Side-chain replacements in a minibinder against a ChsH2 OB-fold protein

The binder covered a patch of beta strands and adjoining loops on a ChsH2 C-terminal OB-fold domain-containing protein from Pseudomonadota. The strands offered small and branched nonpolar side chains alongside basic ones, while the loops added aromatic and charged residues. All structures and binding effects described here were predicted by computation, and none was measured.

Target sequence: MPSELLKPELYSTTGTQALPGRPALLGGKCVCGYVFFPMQTYGCEQCGRDGDALKKQPLSGQGTLLATAVVHIHGDKERPAPFIIGKIALDDGPVVRTLVTDSPSDISPGQQMVTVMVPVGTTEGGQQLVDLRFTLTATPKG

Starting binder sequence: SLELMKKEAGIAYIKSLKEYYDNMPYPEEYKEMVHEEFDHYIKLIKKYGFDKVMKAFKLMMKNV

Predicted starting complex, target first:
């Protein structure tokens, strides 16, 4: 059975042409060149254009970790604690805040990170439900 | 006007969420990240109006 995305408006299991092996973030690009996340049409923060000037732009799942927060207690039942939120500067431009898989002791600001899909549950129809995480890039030497 | 009332209601709603998060036992780093997102969306509501921005706000809330 194919997987189903928890957040299909934000993420894709398919990568970009530049990085086909890593799930993409569903962003946008203004005709002026400004890149943003998530996709929206209400206005470019750089030039002010709206509507058709704002085009869908999948963003490659790679970036630099800027900061982390470890959340031990959370009120949202759909995201049980504990979890780690990372502030990540995507190589394509936008800064995003989303979940990180690695232990806090293994990560620090400045490290390169890539996207992965992880299982987070099962749909009512029995399909695996997946969601996007950032993780450290693997090194051959550990 | 109705549009101004909607903007004020939307801003008040996000401010109440900020206060809710401030009262939770969250680490300071997480509160900072949440405040950055909420402050950003308050600015967007002021600029573009409640209706245009709330879809994007709801999507962001799924991530934080």
């Amino acid at each position: 059975m194919p997987s189903e995305l928890l957040k299909p408006e934000l993420y894709s299991t398919t990568g970009t042409q530049a990085l086909p092996g890593r799930p993409a973030l569903l962003g946008g690009k203004c005709v002026c060149g400004y890149v943003f996340f998530p996709m929206q049409t209400y206005g470019c923060e750089q030039c002010g254009r709206d509507g058709d000037a704002l085009k869908k732009q999948p963003l490659s799942g790679q970036g630099t970790l800027l900061a982390t927060a470890v959340v031990h207690i959370h009120g949202d039942k759909e995201r049980p604690a504990p979890f780690i939120i990372g502030k990540i500067a995507l190589d394509d431009g936008p800064v995003v805040r989303t979940l990180v898989t690695d232990s806090p002791s293994d990560i620090s600001p400045g490290q390169q990170m890539v996207t992965v899909m992880v299982p987070v549950g099962t749909t009512e129809g029995g399909q695996q439900l997946v969601d996007l995480r950032f993780t450290l890039t693997a090194t051959p030497k550990g | 006007s109705l549009e101004l009332m909607k903007k004020e209601a939307g801003i008040a709603y996000i401010k109440s969420l900020k206060e809710y998060y401030d009262n939770m036992p969250y680490p300071e780093e997480y509160k900072e990240m949440v405040h950055e997102e909420f402050d950003h969306y308050i600015k967007l509501i002021k600029k573009y109006g409640f209706d245009k921005v709330m879809k994007a706000f709801k999507l962001m809330m799924k991530n934080v």

The binder was a helical protein of 64 residues. Its second helix laid Tyr30 and Met33 on the strands and paired Glu36 and Glu37 with the basic patch formed by target Lys87 and Arg97. Its third helix ran past target Tyr42, Glu9 and Lys7. Each candidate was made from the best design so far, the incumbent, and compared with it.

As for the first candidate, L44F, the binder ended up binding worse in the prediction. Leu44, on the second helix, had rested against target Tyr42, and phenylalanine also reached Glu45. Contacts with target Arg97, Lys7 and Arg79 were lost elsewhere, suggesting that the larger ring shifted the binder.

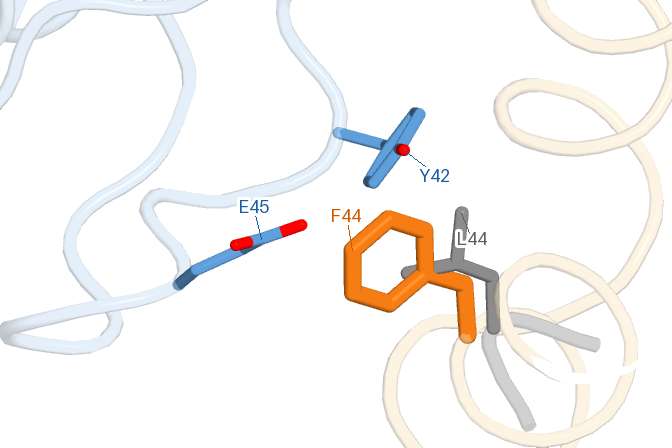
L44F beside target Tyr42 and Glu45, with the old side chain gray, the new one orange and target residues blue. In every panel, a dashed line is a polar contact in that particular model; the text follows the consensus of the predictions, so the two can differ.

With Y30Q and K52R applied, predicted binding was greatly reduced. Binder Tyr30 had covered target Ala69, Val71 and Ile85, while Lys52 on the third helix had touched target Tyr42. The candidate could not be placed reliably. Losing the ring over a nonpolar patch was a plausible cause, although the two replacements were not separated.

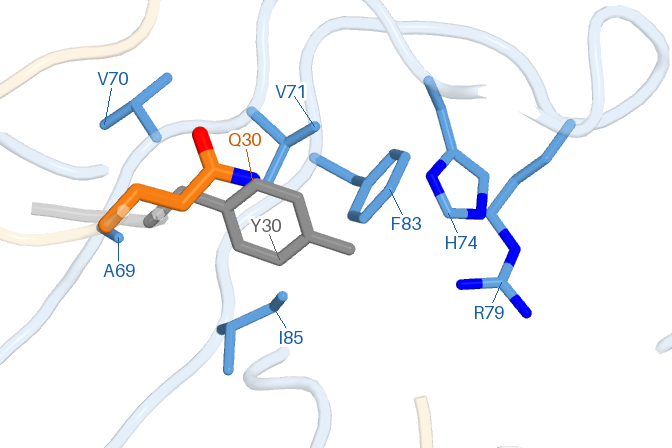
Y30Q near target Ala69, Val71 and Ile85.

E36A with L44W made a looser predicted binder than the incumbent. Alanine gave up the salt bridges to target Lys87 and Arg97. Tryptophan, like phenylalanine before it, touched target Tyr42 and Glu45, while binder Met33 slipped off target Ala69 and Ile85. Either the lost charge or the added bulk could have been responsible.

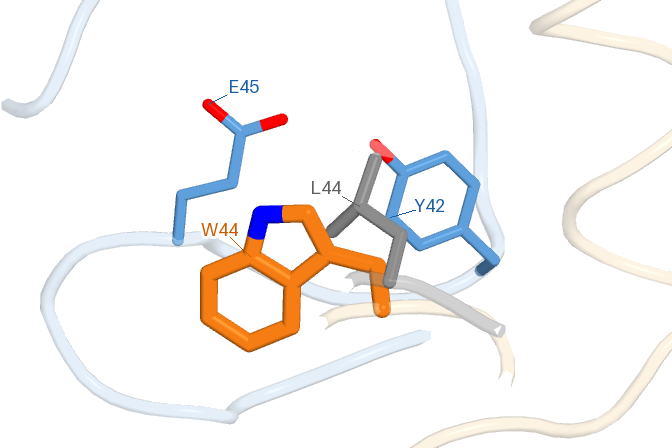
L44W beside target Tyr42 and Glu45.

As for K55R, the binder was expected to bind about as well as before. Lys55, on the third helix, had no lasting partner, whereas arginine formed a salt bridge with target Glu9. Such pairs often gain little when water competes for both charges, and the starting design remained the incumbent.

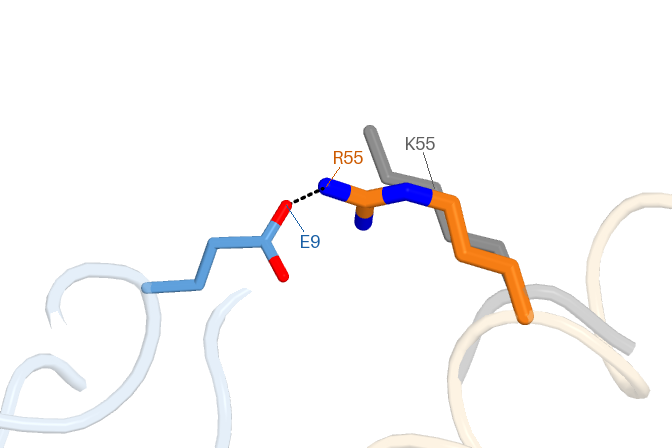
K55R beside target Glu9.

With Y30V applied, modelled binding fell sharply, and no dependable placement emerged. Valine kept the position nonpolar, but it was probably too short to cover target Ala69, Val71 and Ile85 as tyrosine had. Its branching also tends to suit helices poorly.

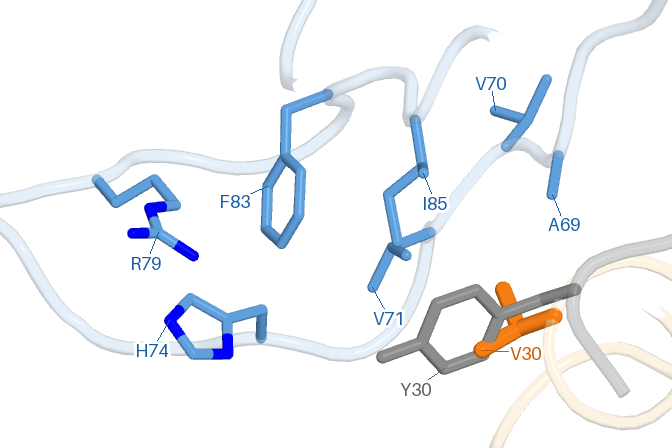
Y30V near target Ala69, Val71 and Ile85.

M33Y with N63G gave a far looser binder in the calculation. Binder Met33 had spanned target Ala67, Thr68, Ala69, Ile85 and Arg97, of which tyrosine retained only Arg97. Near the end of the third helix, glycine lost the hydrogen bonds that Asn63 had made to target Tyr11 and the Arg97 backbone, and merely grazed Lys7. The binder's loop also let go of target Ile73 and His74. Both sites deteriorated, so neither could be blamed alone.

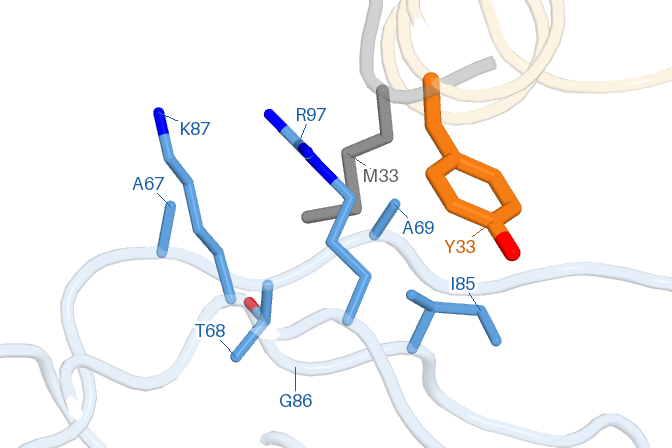
M33Y with target Ala67, Ala69, Ile85 and Arg97.

As for Y30D, predicted binding ended up far worse, again without a trustworthy arrangement of the complex. Aspartate would have brought a short, charged group to the nonpolar patch. Together with the valine result, this suggested that the site depended on the broad face of the tyrosine ring.

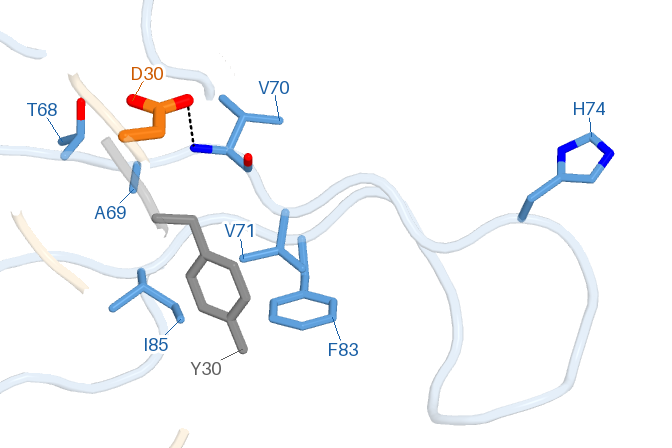
Y30D near target Ala69, Val71 and Ile85.

With L59R applied, computed binding was reduced. Leu59, on the third helix, had lain against target Glu9. Arginine kept that contact and reached target Leu10 but formed no salt bridge, so its charge may have entered the interface without compensation.

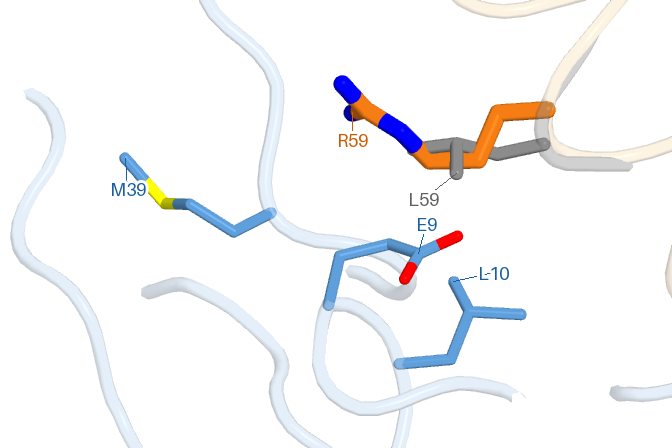
L59R beside target Glu9, Leu10 and Met39.

I42E made a tighter predicted binder, which became the incumbent. Neither isoleucine nor glutamate at this second-helix position touched the target consistently. Elsewhere, binder Lys55 gained a salt bridge to target Glu9, and binder Lys52 left target Tyr42. A similar bridge had not helped K55R, so the contacts did not clearly explain the gain.

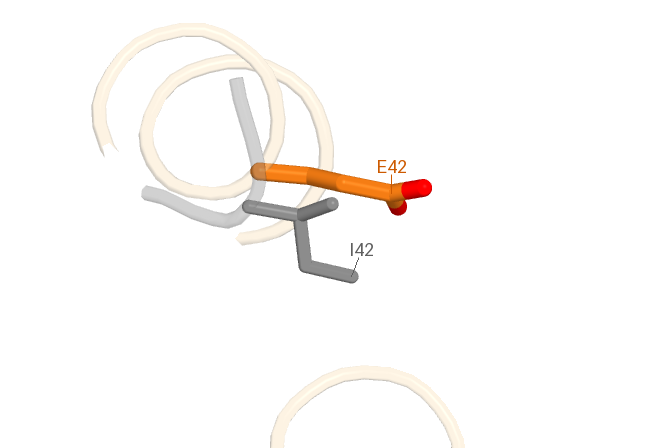
I42E, with no target residue near enough to be drawn.

As for E37K, the binder was predicted to bind worse than the new incumbent. Binder Glu37 had lain against target Arg97 and formed a salt bridge with it, whereas lysine found no stable partner, presumably because like charges repelled. The bridge from binder Lys55 also disappeared, and new packing of binder Met60 on target Phe37 and Pro38 did not make up the difference.

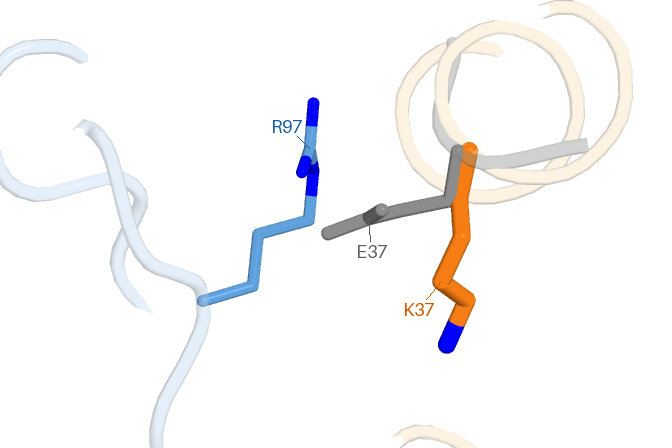
E37K beside target Arg97.

With E37Y and V53T applied, expected binding was weakened. Tyrosine still leaned on target Arg97 but could not supply the salt bridge. On the third helix, threonine touched target Tyr42 as valine had. The missing charge seemed the likelier cause, though threonine's polarity could also have contributed.

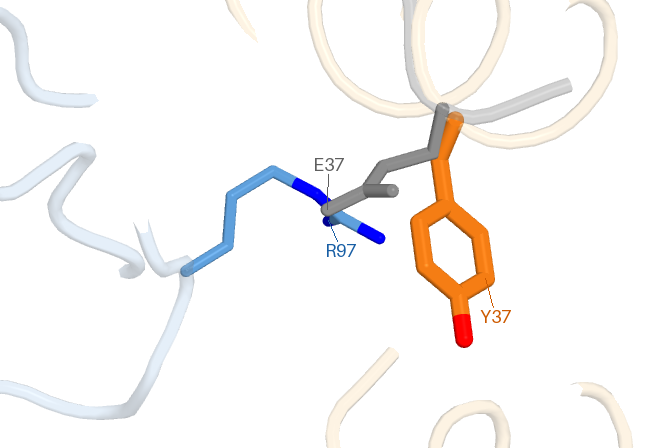
E37Y beside target Arg97.

E37R yielded a looser binder than the incumbent in the model. The new arginine only brushed target Arg97, with which glutamate had paired. As with lysine, a positive charge appeared ill suited to this position.

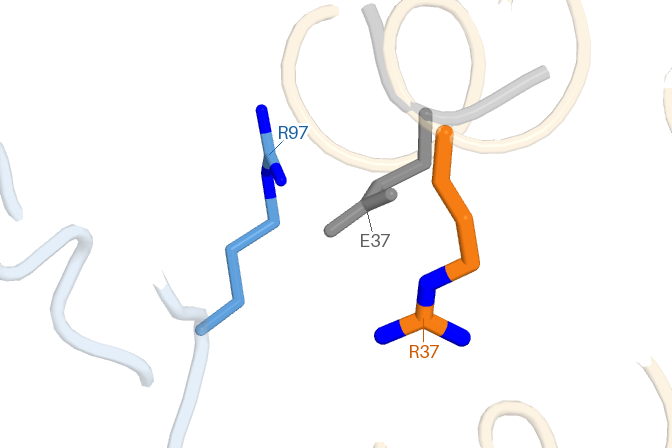
E37R beside target Arg97.

As for M33F with N63L, the binder ended up with better predicted binding, and both replacements were carried forward. Phe33 kept methionine's partners and extended to target Gly86 and Lys87. The earlier tyrosine had lost most of this patch, perhaps because its hydroxyl was hard to bury, or because of the accompanying glycine. In the incumbent, Asn63 had hydrogen bonded to target Lys7 and Tyr11 and touched Thr98. Leucine instead nestled against target Leu10, Phe37 and Thr98, while its backbone bonded to Arg79 and Thr98. Broader nonpolar packing probably helped, but the credit could not be divided.

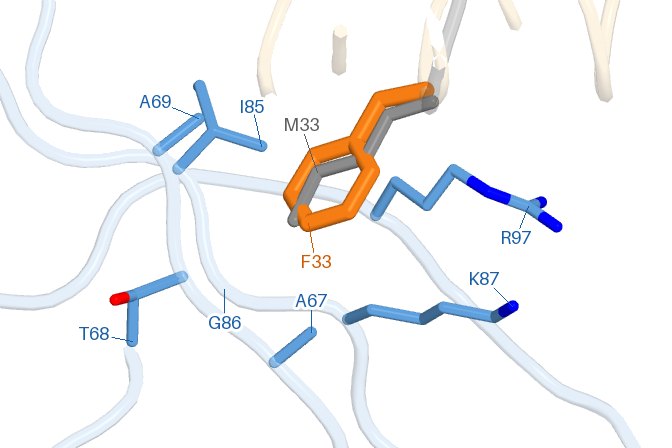
M33F with target Ala67 to Ala69, Ile85 to Lys87, and Arg97.

With E19K and M60F applied, modelled binding was reduced. Neither position 19 on the first helix nor position 60 on the third held a persistent target contact before or after. Binder Val64 gained a contact with target Arg97, which left the decline unexplained.

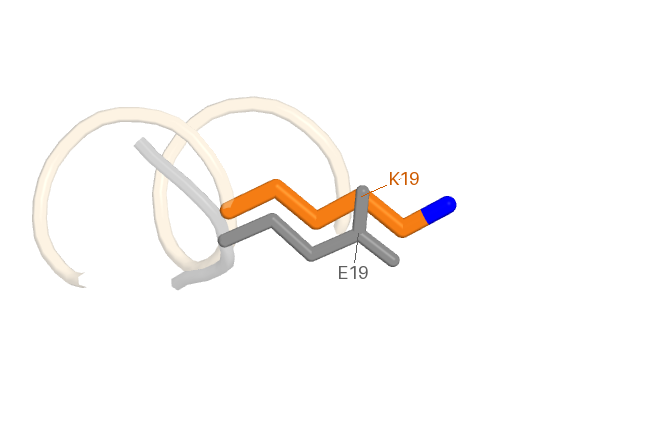
E19K, with no target residue near enough to be drawn.

L63A was computed to make the binder looser than the incumbent. Alanine preserved the backbone hydrogen bond to target Thr98 but lost the one to Arg79, along with the packing against Leu10, Phe37 and Thr98. This single replacement indicated that the leucine side chain contributed in its own right.

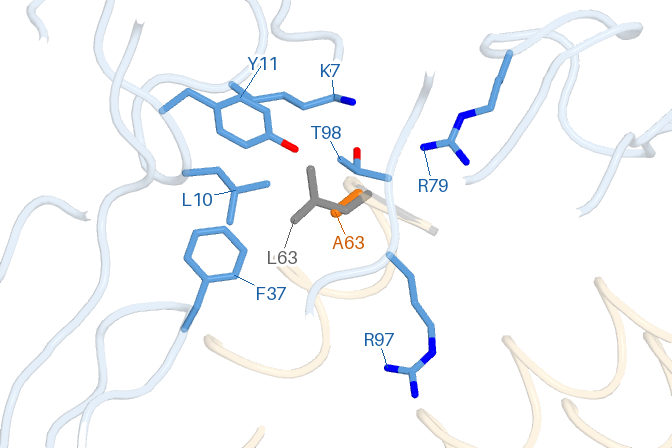
L63A among target Leu10, Phe37, Arg79 and Thr98.

As for E37D with A56S, predicted binding ended up about the same, and the incumbent stood. Aspartate maintained both the packing and the salt bridge with target Arg97, suggesting that charge mattered more than length. On the third helix, serine settled against target Tyr42, where alanine had only skimmed Pro38 and Tyr42.

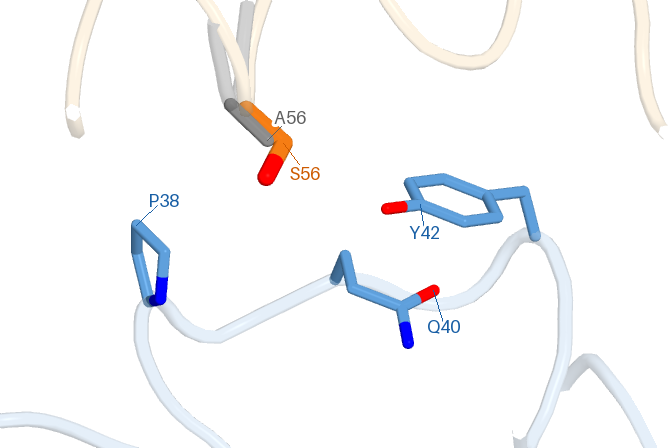
A56S beside target Pro38, Gln40 and Tyr42.

The best design carried I42E, M33F and N63L. It was predicted to bind far better than the starting design, and its interface was modelled with confidence.

Final binder sequence: SLELMKKEAGIAYIKSLKEYYDNMPYPEEYKEFVHEEFDHYEKLIKKYGFDKVMKAFKLMMKLV

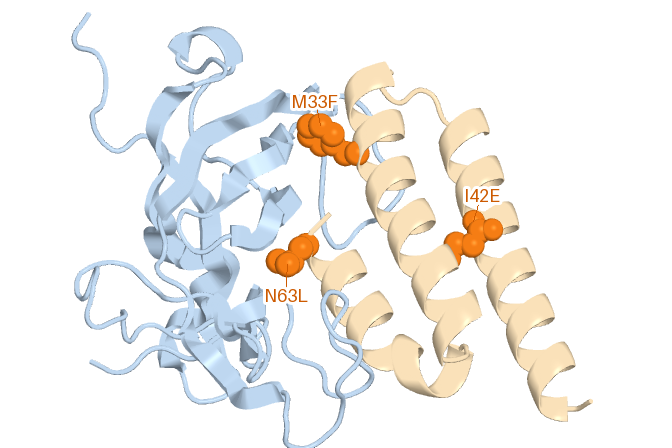
The final complex, with the target pale blue, the binder pale orange and the side chains that differ from the start as orange spheres.

The predictions favored a binder that covered the target's nonpolar strand surface with aromatic rings, Tyr30 over target Ala69, Val71 and Ile85, and Phe33 beside it. They also favored a sizeable aliphatic side chain at binder position 63, against target Leu10 and Phe37. Binder position 37 called for an acid facing target Arg97, and the best design kept Glu36 at the same basic patch. Leucine was preferred at binder positions 44 and 59, and glutamate at 42 despite its lack of direct contact. The choices to avoid were small or polar substitutes for Tyr30, positive charge at 37 or 59, aromatic bulk at 44 and a truncated side chain at 63, with tyrosine at 33 also suspect.